Side-chain swaps in a minibinder against a bacterial YdhG-like domain

The starting design is a three-helix minibinder of 80 residues, and it has no reliably predicted position on its target, a bacterial YdhG-like domain-containing protein.

Target: MDSEIKTYNQQQEAGYKSICDLLSREIDRNLPEAEGKIWHSHPVWFLDGNPTVGYSKQKPGIRLMFWSGADFAEPGLNVIGKKFKDASIFYTDAAEVNTADLHRWLEKARDIQWDYKNLVKRKGRLERLK

Starting design: MKSEREEIVEAAYELHDELFKEFKTPEEQLDFIENSISFQISFSLALSLLEISSKEKEEDIKKFDEYIEKLKKKVEEKLK

Backbone model:
């Protein structure tokens, strides 16, 4: 796990730190080929340079976001992006994190990807990678 | 006449403005601003591929982030 991500988690209040530690551990375990780093002040994991999954503290809680999650057919990812293919869920307690769901979402994230790394060059047109 | 850097920077502002204008209420506009992290990451990735200095990249990212923050404050004032 990237040291900057560990630092990000350590800076969270205790309940939120527990959520972040659980998320980062499961992401590292299930996507060991991904590069995890801090990007725009948030933990983000990249597959082949393409942003794939990340989390951030927001007012409602810890937001777990999958960049291509709208195509996962997963109702648990209940915050759907309005313009892109992102889907998210908010957590306020580590007990809310269903690790079986998280494992399944991470497997889908490996196989279902939209090309975010070229979004600006394509003037907002999002194309499927996989 | 425009450099690749200038083209990418202009494209980022234009795209954000076009997407923002699709939302009609301040509540929808604020939601778009709060959920534009994927766009900000894409902008930073595009800049990182350019052959420009780290200082120039940081400057362009900072200016774009400041633009987003000013826009957010304007929308928040409409919600009062």

All structures and effects described here come from computational prediction, and none has been measured. Each mutant is built on and compared with the current lead, meaning the best design up to that point. Swaps are always in the binder.

Mutant 1. I37→N in helix 2 is paired with I61→M in helix 3. Without a settled pose, neither isoleucine has contacts to assign. The mutant ranks about level with the starting design and is set aside. N37 is modelled against target H42, with a hydrogen bond to it, while M61 only grazes target H40. These contacts bring no evident advantage.

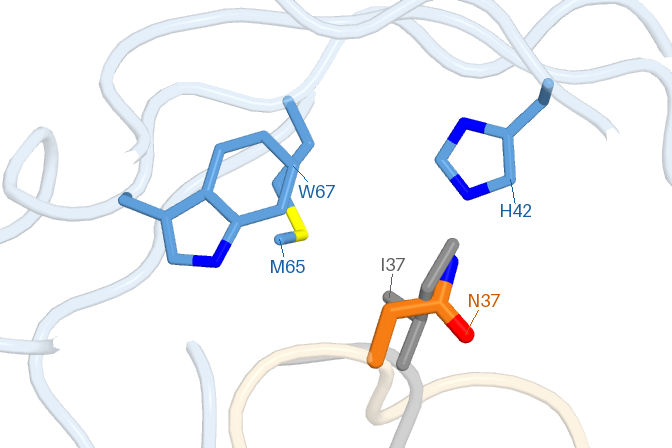
I37→N with target H42, M65 and W67; in the close-ups the old side chain is gray, the new one orange and the target's residues blue. These views use one predicted model apiece and draw its polar contacts as dashes; the text follows the consensus of the predictions, so the two can differ.

Mutant 2. I8→L and A12→L alter helix 1, where the old residues likewise have no defined partners. The predicted effect is neutral, and neither swap is kept. L12 rests against target V120, and L8 makes no lasting contact. A little more hydrophobic bulk here seems insufficient to anchor the binder.

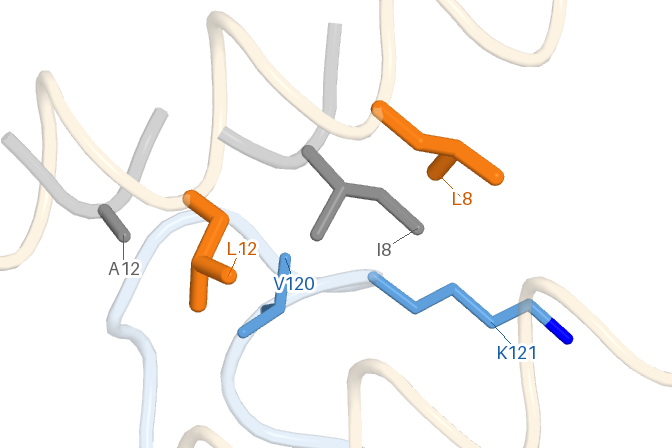
I8→L and A12→L with target V120 and K121.

Mutant 3. E22→D shortens an acidic side chain in helix 1, again with no established partner. The ranking hardly moves, so the starting design remains the current lead. The mutant also lacks a dependable pose, which leaves no contacts to interpret.

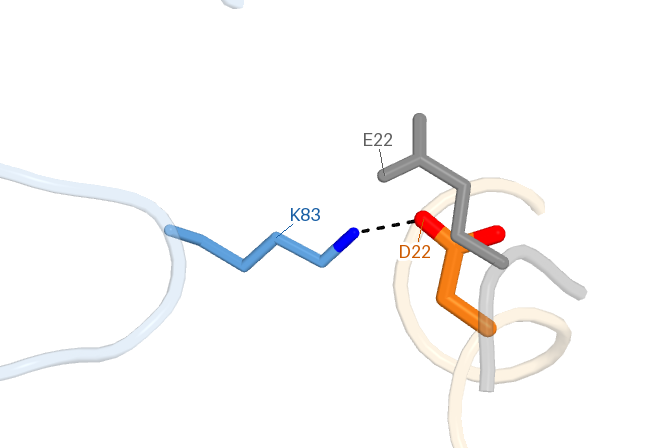
E22→D with target K83.

Mutant 4. L19→F in helix 1 accompanies S38→I in helix 2, both at positions with no assigned contacts so far. This mutant is predicted to bind far better and becomes the current lead. F19 lies against target K83 and F84. I38 nestles among M65 and W67 on the target's strands and F84, D86 and Y116 on its loops. This largely hydrophobic pocket probably suits isoleucine much better than a small polar serine, although the gain cannot be divided between the two swaps.

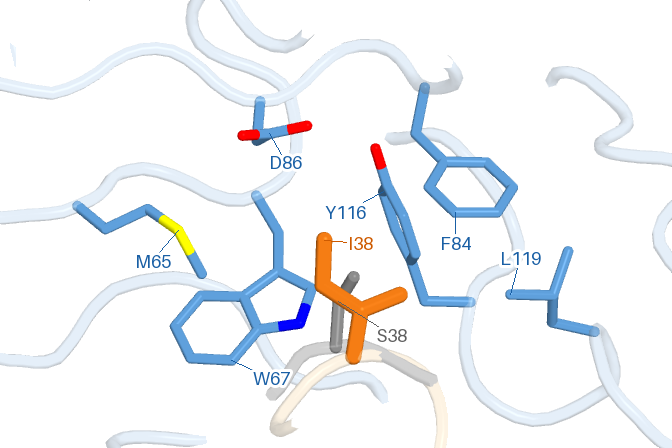
S38→I with target M65, W67, F84, D86, Y116 and L119.

Mutant 5. I38→K and Q40→E put charges into helix 2. I38 fills the pocket just described, and Q40 lies against target H40, with a backbone hydrogen bond. The predicted effect is strongly negative, and the pair is discarded. K38 forms a salt bridge with target D86 but no longer touches M65 or Y116, while E40 keeps the glutamine's contacts. Hydrogen bonds disappear between binder N35 and target D86, and between binder S42 and the backbone of target L119 and V120. Burying a charge among aromatic rings is a plausible cost, but E40 may also contribute.

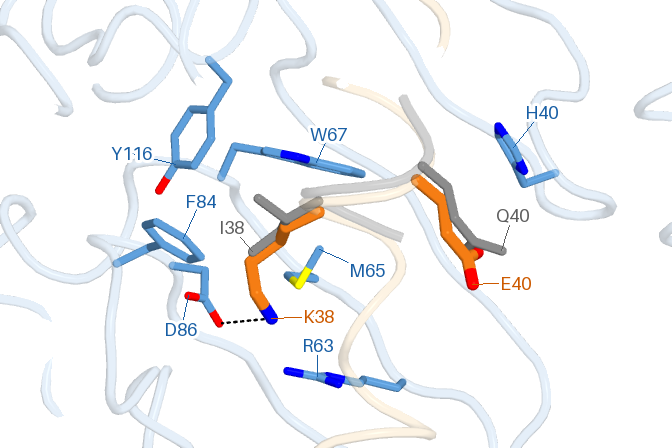
I38→K and Q40→E with target H40, R63, M65, W67, F84, D86 and Y116.

Mutant 6. E34→I and S42→P both fall in helix 2. E34 brushes target Q58 and R63, whereas S42 sits against target L119 and V120 and hydrogen-bonds to their backbone and that of Y116. The mutant ranks worse and is dropped. I34 stays marginal. P42 touches target Y116 and L119 without the hydrogen bonds, and binder F39 shifts from target F84 to L119 and V120. Proline has no hydroxyl and tends to bend a helix, making it the likelier cause.

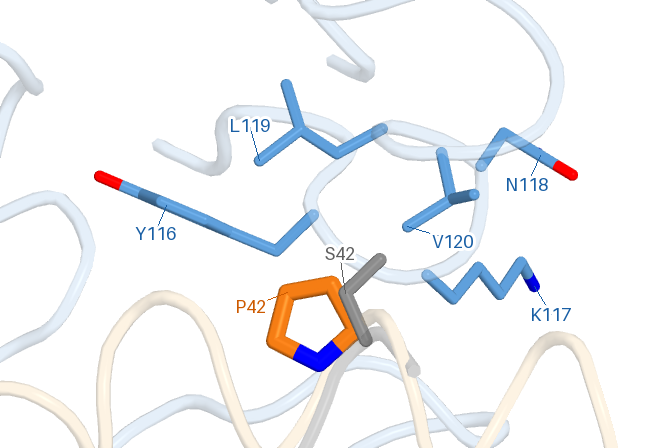
S42→P with target Y116, K117, N118, L119 and V120.

Mutant 7. D31→Q and N35→D move a negative charge along helix 2. D31 has only a glancing contact with target K82, and N35 hydrogen-bonds to target R63 and D86. Predicted binding is essentially unchanged, and the current lead stands. Q31 now leans on K82, while D35 makes a salt bridge with R63 but sits close to the equally negative D86. Attraction and repulsion may cancel, whereas neutral asparagine can bond to both partners.

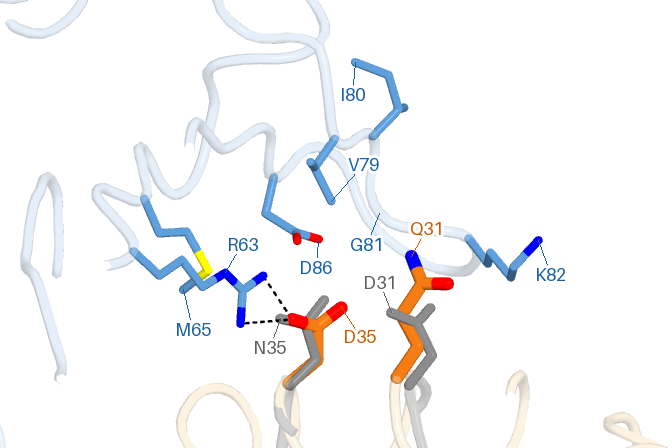
N35→D and D31→Q with target R63, M65, K82 and D86, among others.

Mutant 8. L49→R in helix 2 comes with I61→V in helix 3. The old residues lightly touch target K121 and H40, respectively. The pair ranks about the same as the current lead and is not retained. R49 hydrogen-bonds to target N118 and the backbone of K117, V61 remains peripheral, and binder S44 loses its hydrogen bond to target H40. The new bonds may be offset by that loss, or by placing arginine near target lysines.

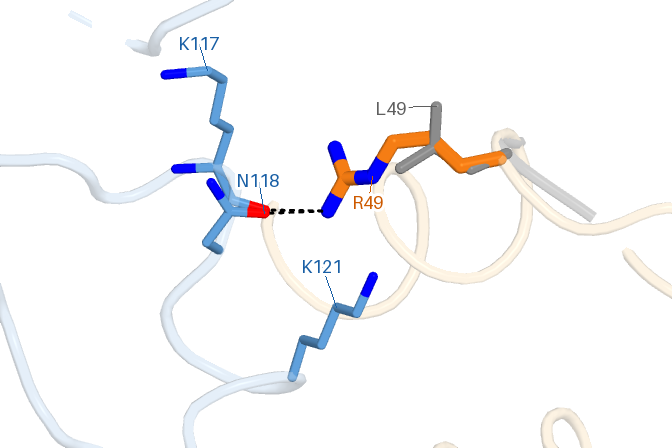
L49→R with target K117, N118 and K121.

Mutant 9. K70→E reverses a charge in helix 3, at a residue with no persistent target contact. The predicted effect is negligible, and K70 stays. The glutamate makes no lasting contact either, as expected for a position away from the interface.

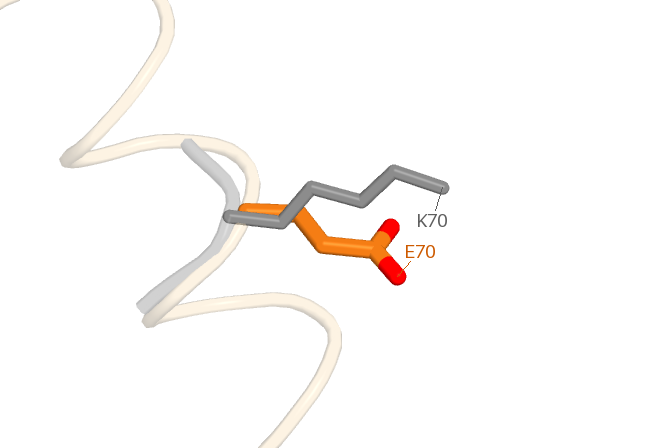
K70→E, with no target residue near enough to be drawn.

Mutant 10. N35→D is combined with I41→S in helix 2. N35 bridges target R63 and D86, and I41 covers a hydrophobic patch of target W39, V44, F46, P51 and W67. The mutant is predicted to bind far worse and is abandoned. D35 behaves as in mutant 7, but S41 reaches only W39, and binder S42 loses its bonds to target L119 and V120. Since N35→D was tolerated in that earlier pairing, uncovering the patch probably accounts for most of the decline.

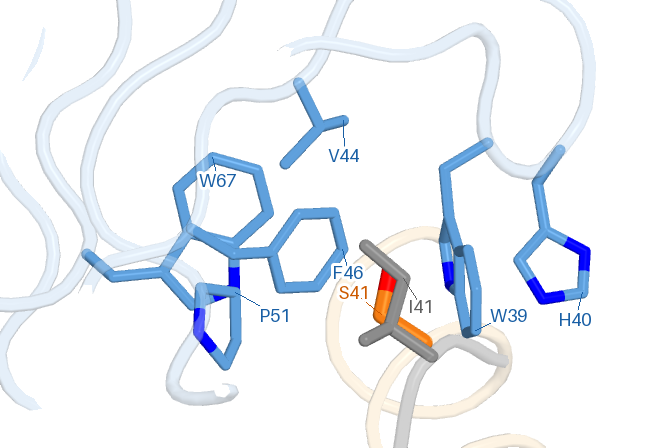
I41→S with target W39, H40, V44, F46, P51 and W67.

Mutant 11. Q40→H alone replaces the glutamine that lies against target H40 and makes a backbone hydrogen bond there. It ranks far worse, so the glutamine is kept. The new histidine still touches the target's histidine, but that hydrogen bond is gone. Binder L45 gains contact with target F46 and P51, while binder N35 and S42 lose the same bonds as in mutant 5. These distant changes suggest that helix 2 sits differently. Both mutants that replace Q40 fare badly, and this one shows that a change here can suffice.

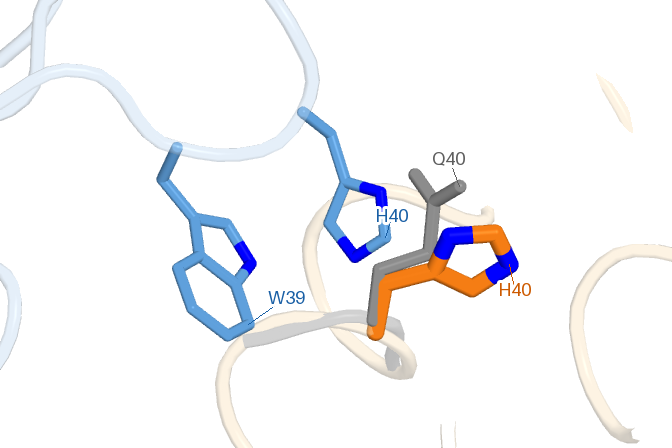
Q40→H with target W39 and H40.

Mutant 12. F39→I exchanges an aromatic ring in helix 2, which rests on target F84, for a smaller branched side chain. The predicted effect is positive, and the mutant takes over as the current lead. I39 keeps the contact with F84, and the differences appear in helix 1. Binder I8 now meets target K121, A12 meets V120, and L15 moves from K123 to L119. The smaller residue may let helix 1 settle against this short target helix.

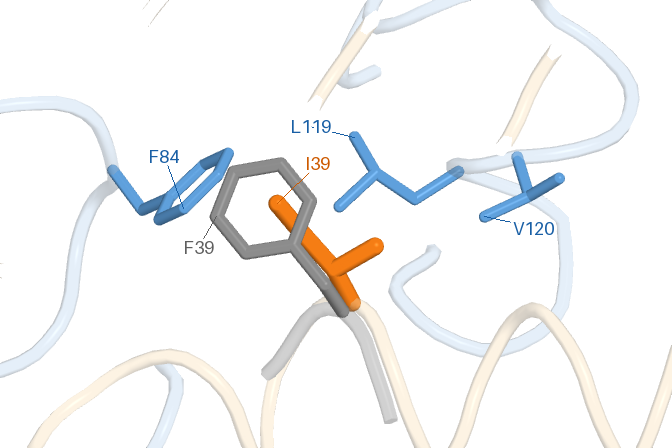
F39→I with target F84, L119 and V120.

Mutant 13. E34→Q removes the charge from a helix 2 residue that now touches target Q58. The ranking shows no real change, and the swap is not adopted. Q34 skims target Q58 and R63, while contacts lapse between binder L15 and target L119 and between binder F43 and target V120. The charge at this edge position appears dispensable.

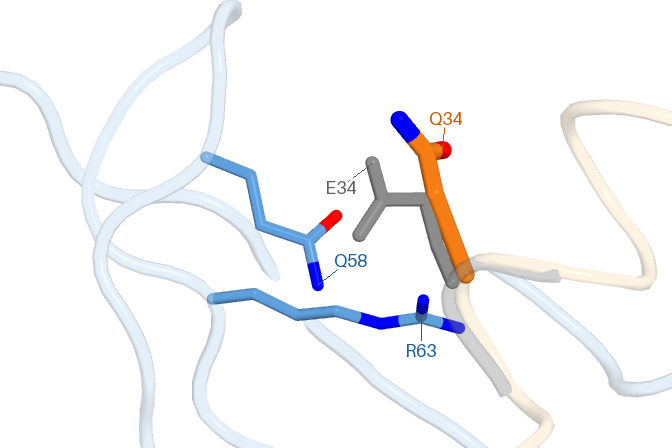
E34→Q with target Q58 and R63.

Mutant 14. I38→V shortens the residue in the pocket of target M65, W67, F84, D86 and Y116, and D65→E lengthens a helix 3 residue hydrogen-bonded to target H40. The mutant is predicted to bind about as well as the current lead, which stays in place. V38 gives up M65 and D86 but holds the aromatic residues, and E65 keeps its bond while also resting against H40. Binder F32 gains contact with target K83, and binder N35 loses its bond to target R63. The pocket seems to accept a slightly smaller hydrophobic residue, at least in this pairing.

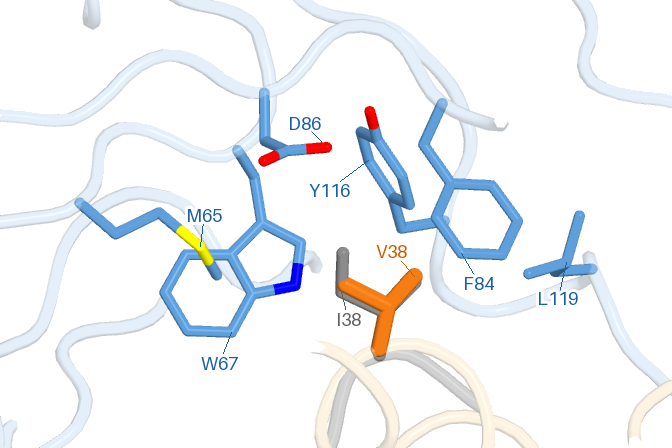
I38→V with target M65, W67, F84, D86, Y116 and L119.

Mutant 15. E18→R in helix 1 is paired with L49→E in helix 2. E18 has no stable partner, and L49 only brushes target K121. The mutant ranks better, and both swaps pass into the current lead. R18 hydrogen-bonds to the backbone of target K123, E49 forms a salt bridge with K121, and binder A46 also comes against K121. Glutamate complements that lysine in a way that neither leucine nor the arginine of mutant 8 can, but either swap could be supplying the gain.

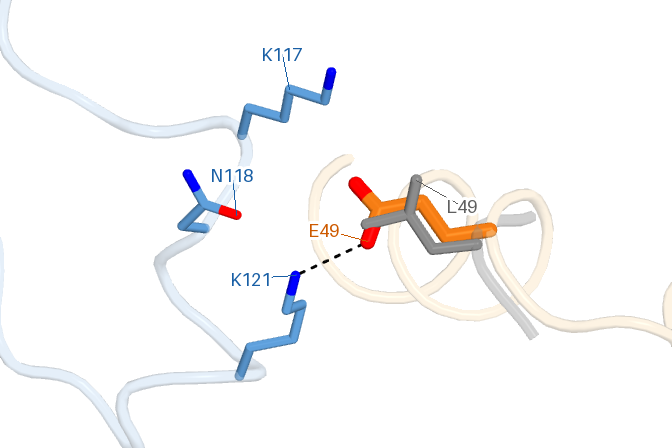
L49→E with target K117, N118 and K121.

Mutant 16. R18→I and E22→K change helix 1, where R18 bonds to the backbone of target K123 and E22 forms a salt bridge with target K83. The predicted effect is negative, and neither is carried forward. I18 finds no regular partner, and K22 still touches K83 but now sets one positive charge beside another. The lost bonds and the repulsion could each contribute.

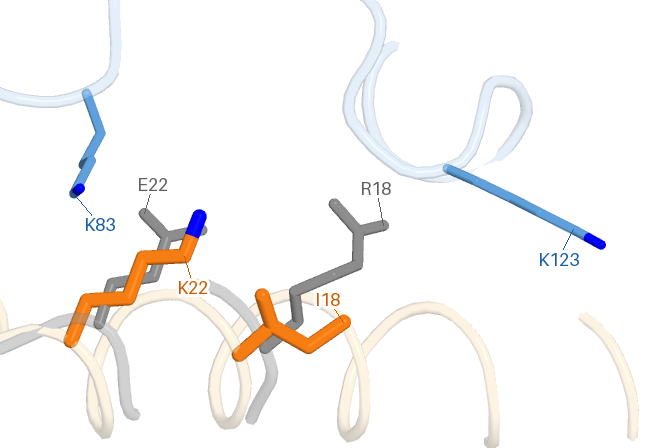
E22→K and R18→I with target K83 and K123.

Mutant 17. S42→K in helix 2 is joined by D65→E in helix 3. S42 now hydrogen-bonds to the backbone of target Y116, K117, L119 and V120, and D65 bonds to target H40. The mutant ranks far below the current lead and is rejected. It can no longer be placed reliably on the target. D65→E was tolerated in mutant 14, so the likelier cause is a long, charged lysine in a space that fits serine.

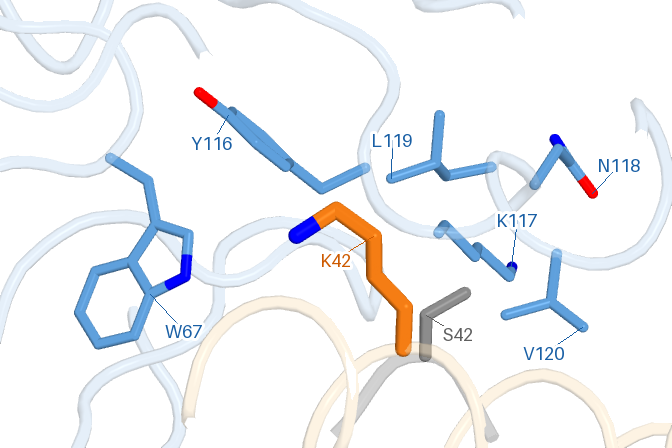
S42→K with target W67, Y116, K117, N118, L119 and V120.

Mutant 18. R18→E restores the original helix 1 residue in place of the arginine bonded to target K123, and S42→Y replaces the serine held by the backbone around target Y116 to V120. Predicted binding is far worse, and the current lead is unchanged. Again no trustworthy pose emerges. Earlier leads docked with E18, which points to the tyrosine. It has a hydroxyl, but its ring probably leaves no room to use it as serine does.

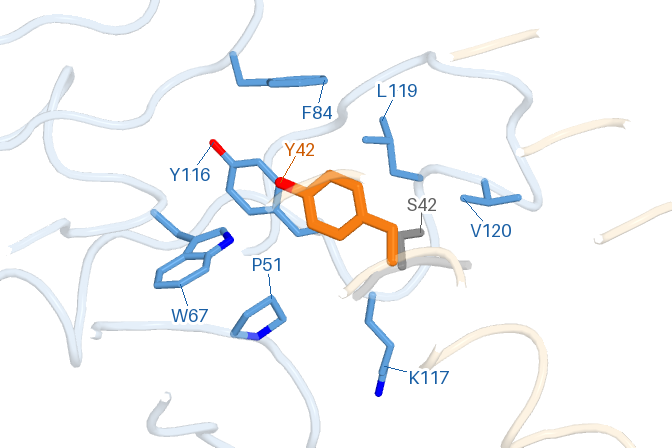
S42→Y with target P51, W67, F84, Y116, K117, L119 and V120.

Mutant 19. I41→W and F43→M both lie in helix 2. I41 sits on target W39, V44, F46 and P51, while F43 scarcely reaches target V120. The predicted effect is strongly negative, and both are discarded. W41 hydrogen-bonds to the backbone of target G49 but loses V44, and M43 stays marginal. Despite some new contacts elsewhere, binder N35, I37 and I38 lose their hold on target R63, H42 and M65, respectively. The large ring probably displaces helix 2, although a share for M43 cannot be excluded.

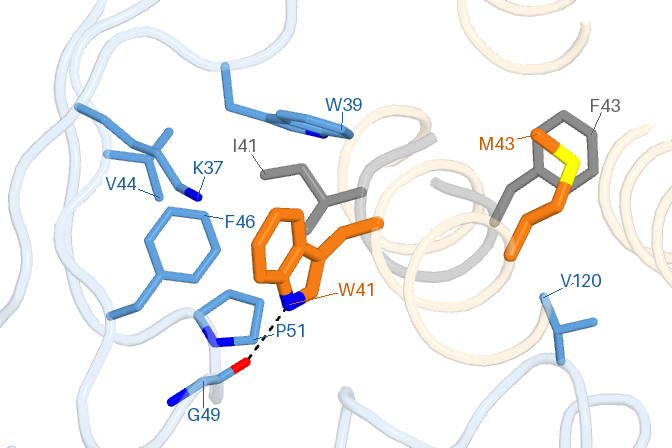
I41→W and F43→M with target W39, V44, F46, G49, P51 and V120.

The best design overall is mutant 15, which carries E18→R, L19→F, S38→I, F39→I and L49→E. It ranks far better than the starting design and has a confidently predicted interface.

Final design: MKSEREEIVEAAYELHDRFFKEFKTPEEQLDFIENSIIIQISFSLALSELEISSKEKEEDIKKFDEYIEKLKKKVEEKLK

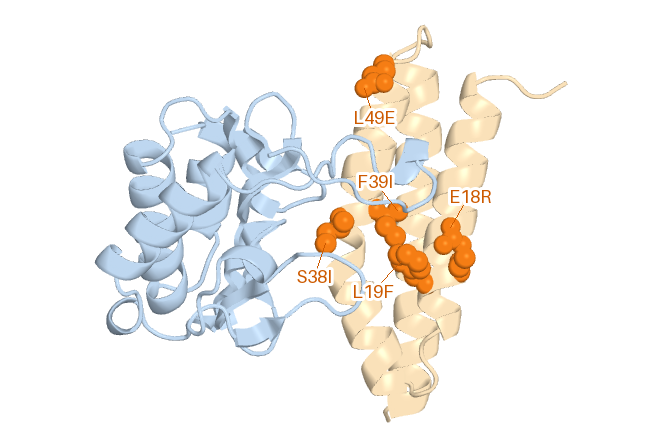
The whole final complex, with the target pale blue, the binder pale orange and the side chains that differ from the start as orange spheres.

The predictions favor a binder whose helix 2 carries the interface with medium-sized aliphatic side chains. Position 38 suits isoleucine, or apparently valine, in the pocket of target W67, F84 and Y116. Position 41 suits isoleucine on target W39, V44, F46 and P51, and position 39 does better with isoleucine than phenylalanine beside target F84. Polar residues complete this face: a small serine at 42 for the backbone around target Y116 to V120, glutamine at 40 against target H40, and asparagine at 35 between target R63 and D86, where aspartate offers no evident gain.

Around this core, the favored design sets F19 against target K83 and F84, acidic E22 and E49 opposite target K83 and K121, and R18 within reach of the backbone of target K123. Support for these residues comes from paired swaps, so their individual worth is uncertain.

The predictions argue against histidine at 40 and, again from paired swaps, against lysine at 38, glutamate at 40, serine or tryptophan at 41, proline or long side chains at 42, and a positive charge facing target K83. A new salt bridge or hydrogen bond does not appear to make up for a poorer fit along helix 2.